# Fitting a helical minibinder to a hydrophobic surface

A surface rich in phenylalanine, leucine and valine posed an awkward chemical problem: it offered plenty of nonpolar area to bury, but few polar groups to hold a partner in register. This site, mostly helical and bordered by basic residues, belonged to N-acetylglucosaminyldiphosphoundecaprenol N-acetyl-beta-D-mannosaminyltransferase from Gammaproteobacteria. All structures and changes in binding described here were computed, not measured.

Target sequence: MKSQFFGLNFRGLNLKDVLTLSEEIKFIVTVNAEFVIEAHKDESFKGIVNDNISTLDGQIPFFFAKRKTDKIIDKISGSDLIFNVVKNASNKHKVFLLGDKPEHNAKAVEVAKSQYGCNCYGYSPEFEPFPFSMQTNKKICDEIEQVRPTYLFVAFGAKKQEFWIQEHLEFLEKTGVKWVVGCGGSISFLSGNVKRAPKIAQRVGLESVFRLLQEPKLFRFVRILKSFAFFKYVFK

Starting binder: SPYNYSEEEKKELKKMIKILEIGSDYFLQMVRESGNQSEEKIEKAKEKEEELIEKAYDVVENGGDLEKVSKEVMDWLYENSKYL

Co-folded model of the target and the binder:
């Protein structure tokens, strides 16, 4: 089941359905306001969003989508997904955290195991500009293949992570992965090393503004202005 | 829901509201540049923006329902997006 919002297809409208495993690998894309903008600028990225299980990420896309439909829909972020999976996954299903800072990744794995009893593994390659070298990709694939996880969370940065997943989707499926998502900063949130926006800011649609305040001031202003291009797509 | 914010929360929320104000001013400039809305109605939209921003600061400082103000701001953005 899919709905069109902002000129894009959203197949991930219900949290329970998104979290349910299937025989075919599920590629989840959490689509925030910036991803809506990027999908209209980049046809390859638009294709990834439209062809996979895209969710409404953040209060702003959610609020405007909700006004356009009578369906009961859920707001689904990468943080919602990582915490739900870590808290509730059966111990027969392995969870793999890929990327982010090595120390944040290691701590997130420790938190998942000790606090939630999750059967969790992780790997974070040394920093490398995207696209990754063949050597780096081979190492990543070897780490995944050794574990054969059911759930894979990829944190290589916005768009980079989705392109990486798309490029490796056949490999991931053959390895036994049933569920994969580009999760951005969600590994760092799980680790406790990065503070998520206060719950009130999340509820009032200021979470993206909170994250912008964490960036160097030099580029913050430009990013604010660019993010408002989202509103061009509200009536598409 | 009504809420009294800690001094740390107030400081953080006020910074976020200021950034939103800058963004909403830019949003109105996009509406003006579209050519799909009269200058008179853009000025009225600006007056409404100022009212909502003042309400948001007041709710943060003195307590109140920030979610209600947020919905009013979202409605304002929704209605004016029709001209983009």
């Amino acid at each position: 089941m899919k709905s069109q919002f902002f000129g894009l297809n959203f197949r991930g409208l219900n949290l329970k359905d998104v979290l349910t495993l299937s025989e075919e690998i599920k590629f989840i894309v959490t689509v925030n306001a910036e991803f809506v903008i990027e999908a209209h600028k980049d046809e390859s990225f638009k294709g990834i969003v439209n062809d996979n299980i895209s969710t409404l990420d953040g209060q702003i896309p959610f609020f405007f989508a909700k006004r356009k439909t009578d369906k009961i829909i859920d707001k689904i972020s990468g943080s919602d997904l990582i915490f739900n999976v870590v808290k509730n996954a059966s111990n027969k299903h392995k969870v793999f955290l890929l990327g982010d800072k090595p120390e944040h990744n290691a701590k997130a794995v420790e938190v998942a195991k000790s606090q939630y009893g999750c059967n969790c593994y992780g790997y974070s390659p040394e920093f490398e500009p995207f696209p990754f070298s063949m050597q780096t990709n081979k190492k990543i694939c070897d780490e995944i293949e050794q574990v054969r996880p059911t759930y894979l969370f990829v944190a290589f940065g916005a768009k980079k992570q989705e392109f990486w997943i798309q490029e490796h989707l056949e490999f991931l499926e053959k390895t036994g992965v049933k569920w994969v998502v580009g999760c951005g900063g969600s590994i760092s949130f799980l680790s406790g090393n990065v503070k998520r926006a206060p719950k009130i800011a999340q509820r009032v649609g200021l979470e993206s503004v909170f994250r912008l305040l964490q960036e160097p001031k030099l580029f913050r202003f430009v990013r604010i202005l660019k993010s408002f291009a989202f509103f061009k797509y509200v009536f598409k | 829901s009504p809420y009294n914010y800690s001094e740390e929360e107030k400081k953080e929320l006020k910074k976020m509201i200021k950034i939103l104000e800058i963004g909403s001013d830019y949003f109105l400039q996009m509406v003006r540049e579209s050519g799909n809305q009269s200058e008179e109605k853009i000025e009225k939209a600006k007056e409404k923006e100022e009212e909502l921003i003042e309400k948001a600061y007041d709710v943060v400082e003195n307590g109140g329902d920030l979610e209600k103000v947020s919905k009013e701001v979202m409605d304002w953005l929704y209605e004016n997006s029709k001209y983009l």

The 84-residue minibinder met the target mainly through its first and third helices. Each candidate introduced replacements into the baseline, meaning the best binder so far.

## The central patch and the aromatic cluster

Candidate 1 combined I19E, L20M and I22V on the first helix. Ile19 had rested on target Val209, Leu213 and Ile224, Leu20 on target Leu206, and Ile22 on target Phe221. Predicted binding was greatly reduced, and no reliable complex emerged. Burying a carboxylate among aliphatic side chains was a likely cost, although the replacements could not be judged separately.

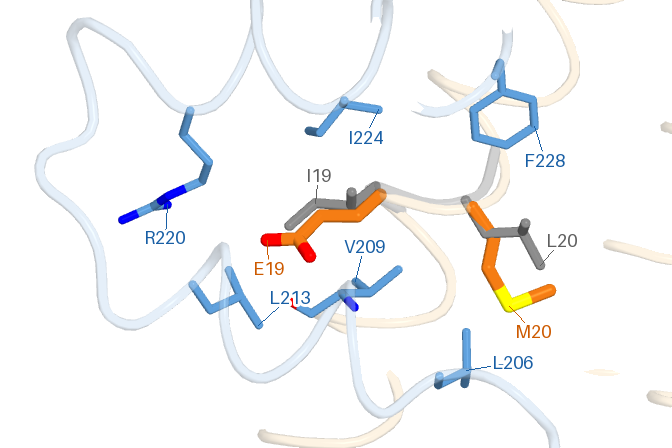
I19E and L20M overlaid on the earlier pose near target Leu206, Val209 and Leu213, with old side chains gray, new ones orange and target residues blue. These views use one predicted model apiece and draw its polar contacts as dashes; some don't hold up in repeat predictions, and the text doesn't count them.

Candidate 2 carried I19L, Y26D and S81V. Beyond the patch held by Ile19, Tyr26 had touched target Leu225, and Ser81 target Val234 and Phe235. The calculation strongly disfavored this set and left its placement uncertain. Trading an aromatic ring for a short, charged aspartate may have removed useful packing.

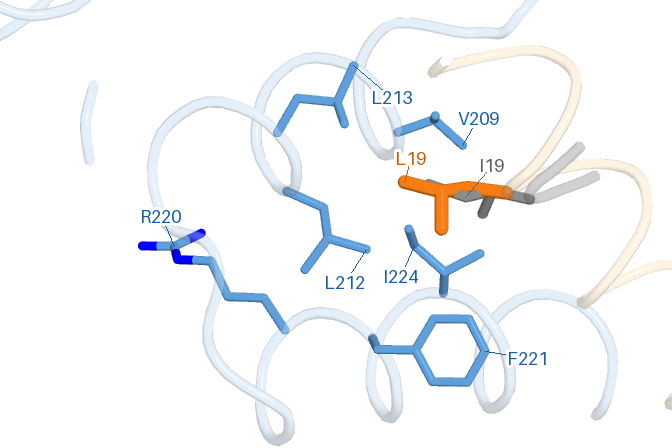
I19L with target Val209, Leu213 and Ile224.

In candidate 3, L66V, Y78E and L84F altered the third helix and tail. Leu66 had met target Val204; Tyr78, target Phe64, Arg67, Val234 and Phe235; and Leu84, target Phe231 and Lys232. Predicted affinity decreased sharply, with no trustworthy binding mode. Glutamate was probably a poor substitute for a ring among aromatics, even beside an arginine.

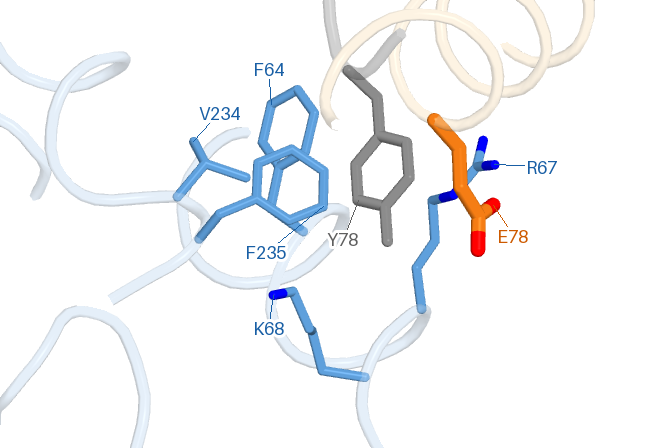
Y78E overlaid on the earlier pose, near target Phe64, Arg67 and Phe235.

Candidate 4 introduced S70T, D75E and L84A. Ser70 had hydrogen-bonded to the backbone of target Val204, Asp75 had paired with target Arg67, and Leu84 had covered target Phe231 and Lys232. It was predicted to bind more weakly. Glu75 kept the salt bridge, but Thr70 touched target Val204 without the hydrogen bond, and Ala84 no longer reached target Phe231. Either loss could have contributed, as could some repacking along the first helix.

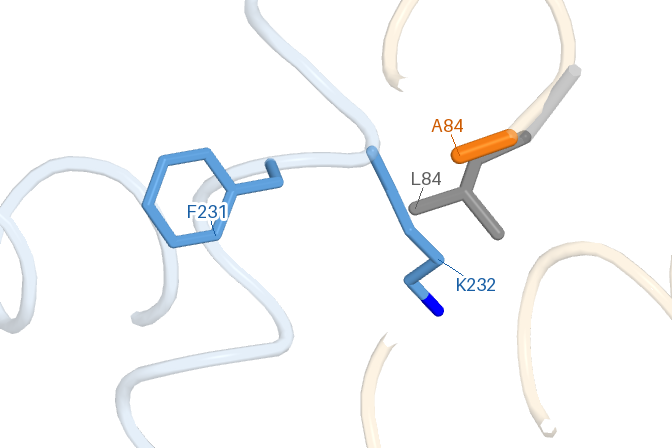
L84A with target Phe231 and Lys232.

G23L, L77E and S81I made up candidate 5. Gly23 had grazed target Ile224 and Phe228, Leu77 had leaned on target Phe231, and Ser81 on target Val234 and Phe235. The combination was predicted to be very harmful, and the binder could not be placed with confidence. A charge facing phenylalanine at position 77 seemed a plausible liability.

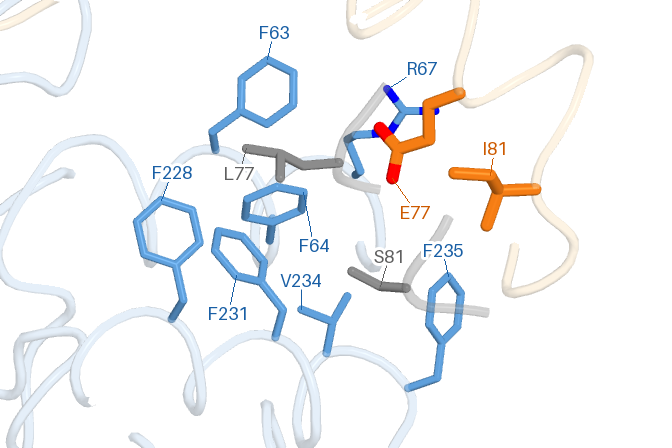
L77E and S81I overlaid on the earlier pose, near target Phe231, Val234 and Phe235.

## Around target Phe210 and Phe63

Candidate 6 brought together E12L, L20A and K71E. Glu12 had lain against target Phe210 and Leu20 against target Leu206, while Lys71 had only brushed target Phe63. Predicted binding was improved, and all three replacements entered the baseline. Leu12 kept the contact with target Phe210, Ala20 largely withdrew from target Leu206, and Glu71 settled against target Phe63. Leucine probably suited an aromatic neighbor better than glutamate had, and removing lysine may have eased repulsion near target Arg67, but neither effect was isolated.

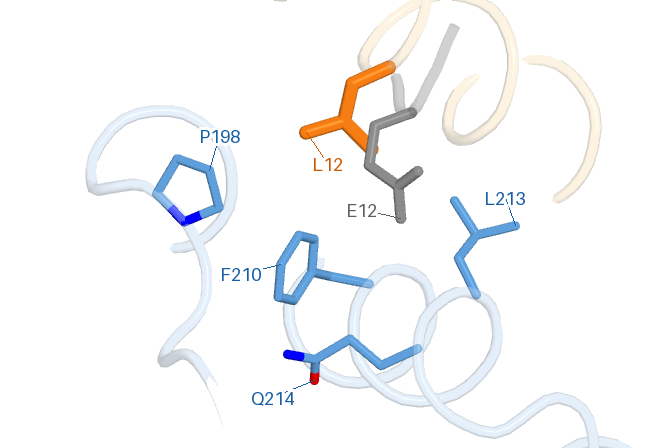
E12L with target Pro198, Phe210 and Leu213.

Candidate 7 applied M16Q, I19L and I22V to this new baseline. Met16 had nestled among target Ala201, Leu206, Val209 and Phe210, Ile19 against target Val209, Leu212 and Leu213, and Ile22 against target Phe221. Predicted affinity decreased greatly. Gln16 lost target Ala201, Leu19 exchanged target Leu212 for Ile224, and Val22 made no lasting contact. A polar amide in a greasy pocket and a shorter reach at position 22 were both reasonable explanations.

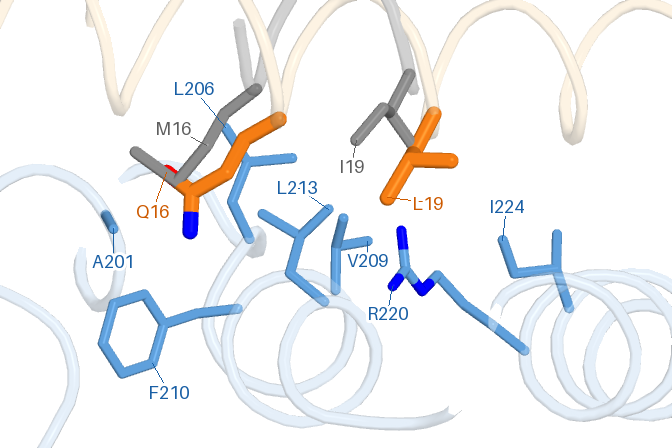
M16Q and I19L with target Ala201, Leu206, Val209 and Leu213.

Y5P, L12F and Y26K followed in candidate 8. Tyr5 had skimmed target Ile200, Leu12 had met target Phe210, and Tyr26 had spanned target Leu225 and Phe228. This candidate was heavily disfavored by the calculation. Phe12 additionally reached target Leu213, but Pro5 lost touch with the target and Lys26 retained only target Leu225. Losing the ring at position 26 may have outweighed any added packing.

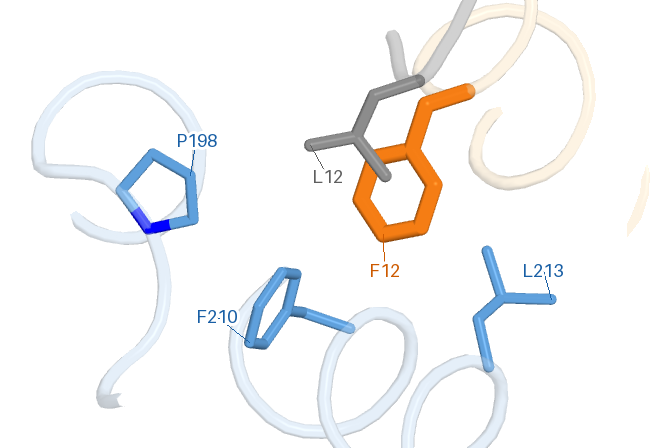
L12F with target Pro198, Phe210 and Leu213.

## Around target Val204 and Arg67

Candidate 9 contained Y57D, S70N and the reversion E71K. Tyr57, on the second helix, had no regular partner, whereas Ser70 had touched target Val204 and Glu71 target Phe63. Predicted binding was reduced. Asn70 scarcely reached target Val204, and Lys71, though still against target Phe63, put a positive charge close to target Arg67. This was consistent with repulsion at position 71, without proving it.

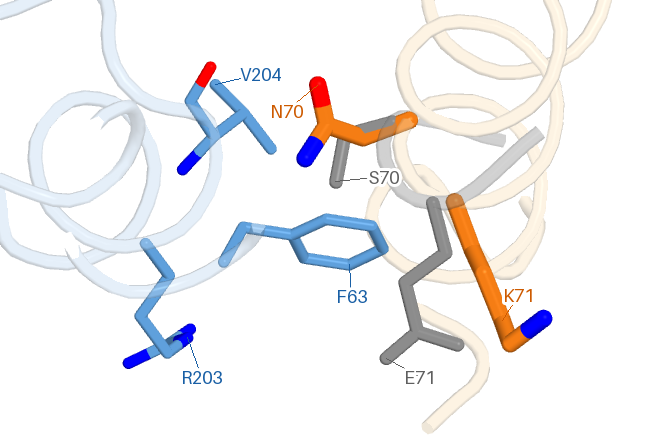
S70N and E71K with target Phe63, Arg203 and Val204.

Candidate 10 combined Y26R, G63D and S70D. Tyr26 had covered target Leu225 and Phe228, and Ser70 target Val204; Gly63 lay in a loop without stable target contacts. It was predicted to bind far more weakly, and its orientation was unresolved. Placing charges against two nonpolar patches probably carried a desolvation penalty.

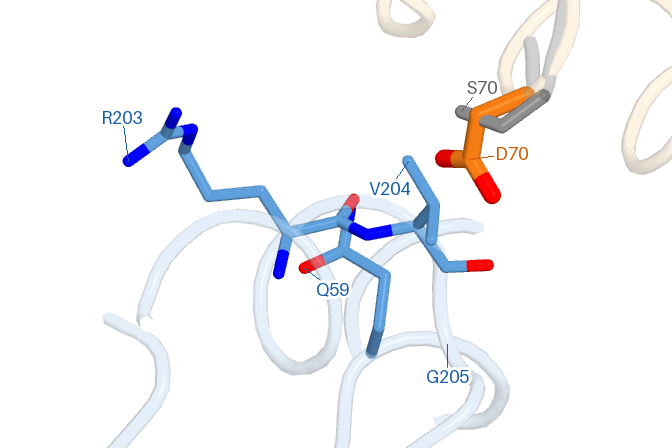
S70D overlaid on the earlier pose, near target Arg203, Val204 and Gly205.

In candidate 11, I42L and E50Q accompanied D75E. Ile42 and Glu50 sat on the second helix without persistent target contacts, and Asp75 had paired with target Arg67. Predicted binding was essentially unchanged, so the baseline stayed. Glu75 preserved the salt bridge, and Ser70 regained its hydrogen bond to target Val204. Either acidic side chain apparently served at position 75.

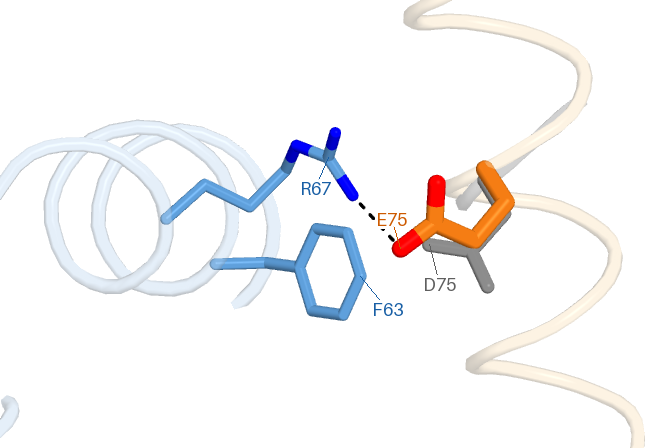
D75E with target Phe63 and Arg67.

## Along the binder's two contact helices

Candidate 12 carried L12K, Y26A and Y78L. Leu12 had contacted target Phe210; Tyr26, target Leu225 and Phe228; and Tyr78, target Phe64, Arg67, Val234 and Phe235. A large decrease in predicted affinity followed, with no dependable structure of the complex. Removing two rings while adding a charge probably weakened several patches at once.

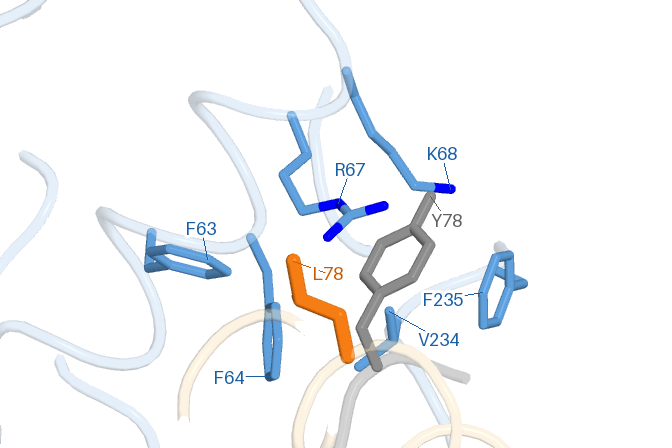
Y78L overlaid on the earlier pose, near target Phe64, Val234 and Phe235.

Candidate 13 introduced Y5F, L12V and M74Y. Tyr5 had lightly touched target Ile200, Leu12 had rested on target Phe210, and Met74 on target Gln59 and Phe63. Predicted binding was severely reduced. The binder shifted, Phe5 and Val12 held no consistent contacts, and Tyr74 merely grazed target Ile60, Val204 and Gly205. A rigid ring may have fitted poorly where flexible methionine had lain.

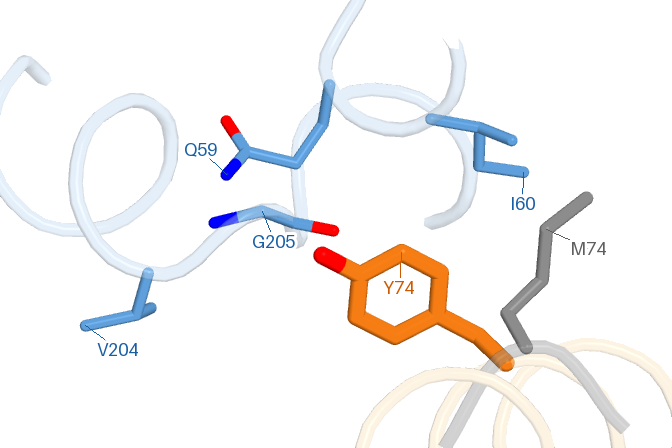
M74Y near target Gln59, Ile60 and Val204, with the old binder overlaid on the new pose.

L13F, E71F and S81M formed candidate 14. Leu13 had just reached target Ile200, Glu71 had met target Phe63, and Ser81 target Val234 and Phe235. The calculation strongly disfavored the result. Yet Phe13 packed against target Ile200 and Ala201, Phe71 kept target Phe63, and Met81 added target Phe64 and Phe231. Although binder Met16, Leu66 and Tyr78 lost some packing, the contacts did not readily explain so large a decline.

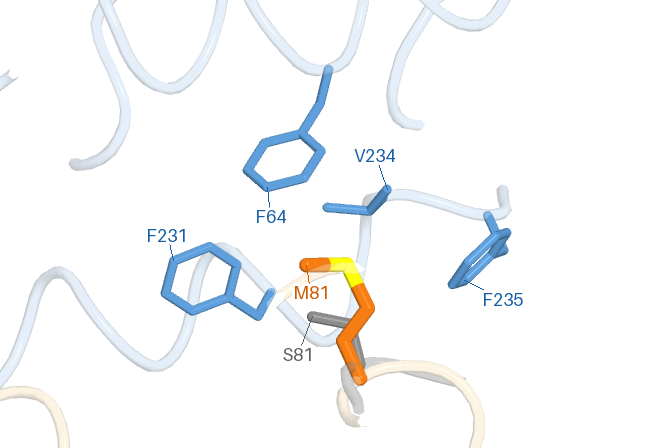
S81M with target Phe64, Phe231, Val234 and Phe235.

Candidate 15 joined I22V, M30L and M74E. Ile22 had touched target Phe221, Met30 target Phe228, and Met74 target Gln59 and Phe63. Together they were predicted to be very harmful, leaving no convincing arrangement of the two chains. Glutamate probably could not reproduce methionine's nonpolar fit, though the other replacements may have shared responsibility.

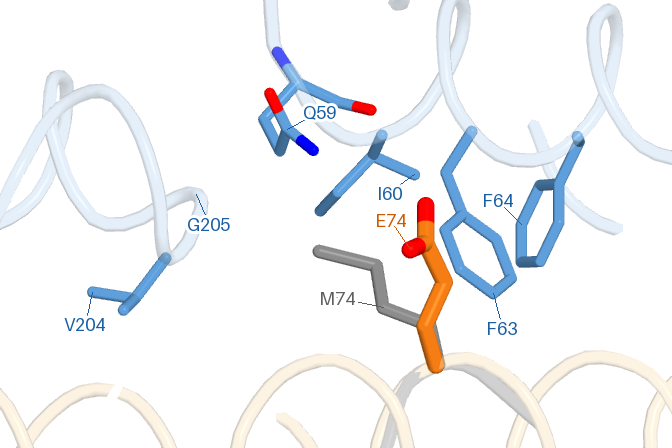
M74E overlaid on the earlier pose, near target Gln59, Ile60 and Phe63.

Candidate 16 used M74I, S81T and L84M. Met74 had lain on target Gln59 and Phe63, Ser81 on target Val234 and Phe235, and Leu84 on target Phe231 and Lys232. Predicted affinity decreased steeply, and the binding geometry was uncertain. Since no charge changed, shape was a likelier cause, perhaps isoleucine's branching in place of methionine's long, pliable chain.

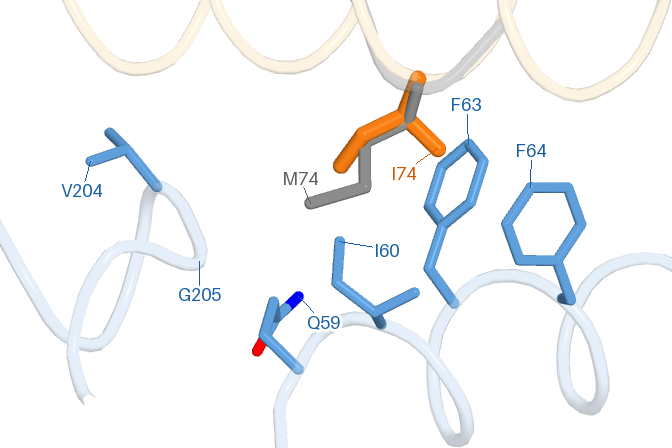
M74I with target Gln59, Ile60, Phe63 and Phe64.

## Around target Phe228 and Phe231

Candidate 17 comprised I19Y, G23Y and M30V. Ile19 had contacted target Val209, Leu212 and Leu213, while target Phe228 had been brushed by Gly23 and covered by Met30. This design was predicted to bind much more weakly. Tyr19 and Val30 kept their predecessors' partners, and Tyr23 reached target Ile224, Phe228 and Phe231, but Met16 lost target Phe210. Crowding by the new rings was possible, though the contacts gave no clear explanation.

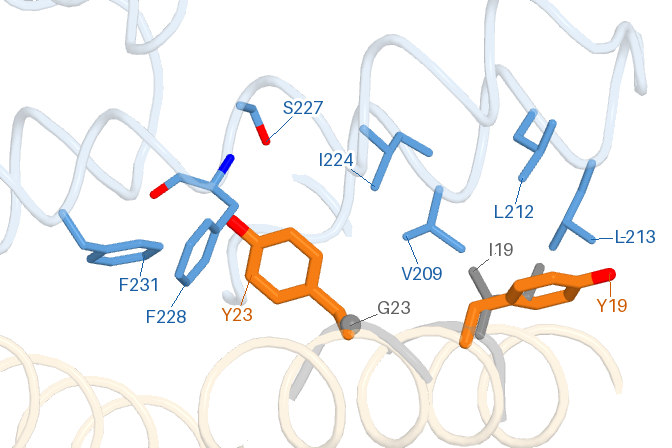
I19Y and G23Y with target Val209, Leu213, Ile224 and Phe228.

Candidate 18 combined F27Y, D75W and S81I. Phe27 had rested on target Phe228 and Phe231, Asp75 had paired with target Arg67, and Ser81 had touched target Val234 and Phe235. The calculation favored this set, and it became the baseline. Trp75 gave up the salt bridge and packed against target Phe63, Phe64 and Phe235, Ile81 met target Phe231 and Lys232, and Tyr27 kept only target Phe228. A broad indole across the aromatic cluster plausibly repaid the lost ion pair, although no replacement could claim sole credit. S81I had also appeared in the disfavored candidate 5, a reminder that a group's outcome did not describe each member.

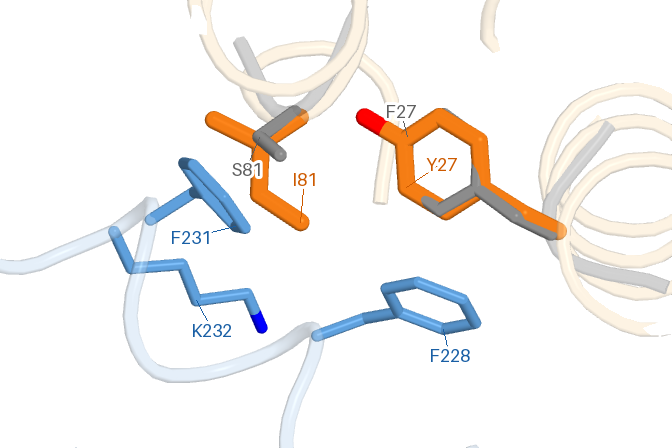
S81I and F27Y near target Phe228, Phe231 and Lys232, with the old binder overlaid on the new pose.

## The whole interface

Candidate 18 was the best design overall. It carried E12L, L20A, F27Y, K71E, D75W and S81I, and its predicted binding was greatly improved over the start, with a confidently modelled interface.

Final binder: SPYNYSEEEKKLLKKMIKIAEIGSDYYLQMVRESGNQSEEKIEKAKEKEEELIEKAYDVVENGGDLEKVSEEVMWWLYENIKYL

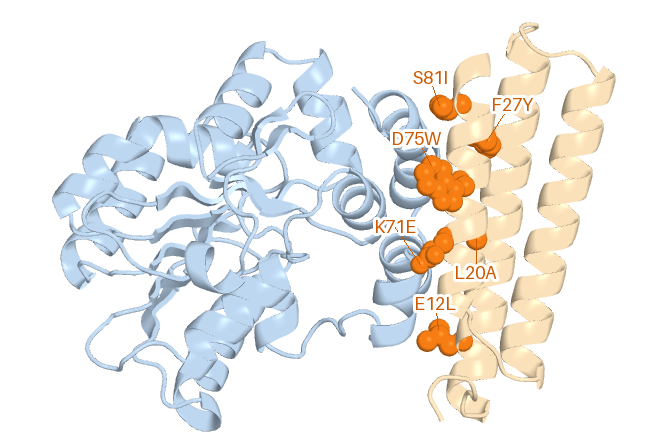
The final complex, with the target pale blue, the binder pale orange and side chains that differ from the start as orange spheres.

The predictions favored a closely fitted nonpolar stripe on the binder's first helix: Leu12 against target Phe210, flexible Met16 among target Ala201, Leu206, Val209 and Phe210, Ile19 on target Val209 and Leu213, and Ile22 on target Phe221. Aromatic rings at positions 26 and 27, with Met30, extended that stripe over target Leu225 and Phe228.

On the third helix, they favored a small Ser70 beside target Val204, an unbranched Met74 against target Ile60, Phe63 and Phe64, and large rings at positions 75 and 78 around target Phe235. Aliphatic Leu77 and Ile81 covered target Phe231. Acidic residues suited the basic border, where binder Glu67 and Glu71 formed salt bridges with target Arg203 and Arg67, respectively.

The calculation disfavored combinations that put charges on the nonpolar patches, removed the rings at binder positions 26 or 78, or replaced Met16, Ile19, Ile22 or Met74, even conservatively. Because replacements always came in groups, these preferences remained inferences. Taken together, the predictions favored nonpolar side chains matched in shape to each patch over bulk or extra contacts alone.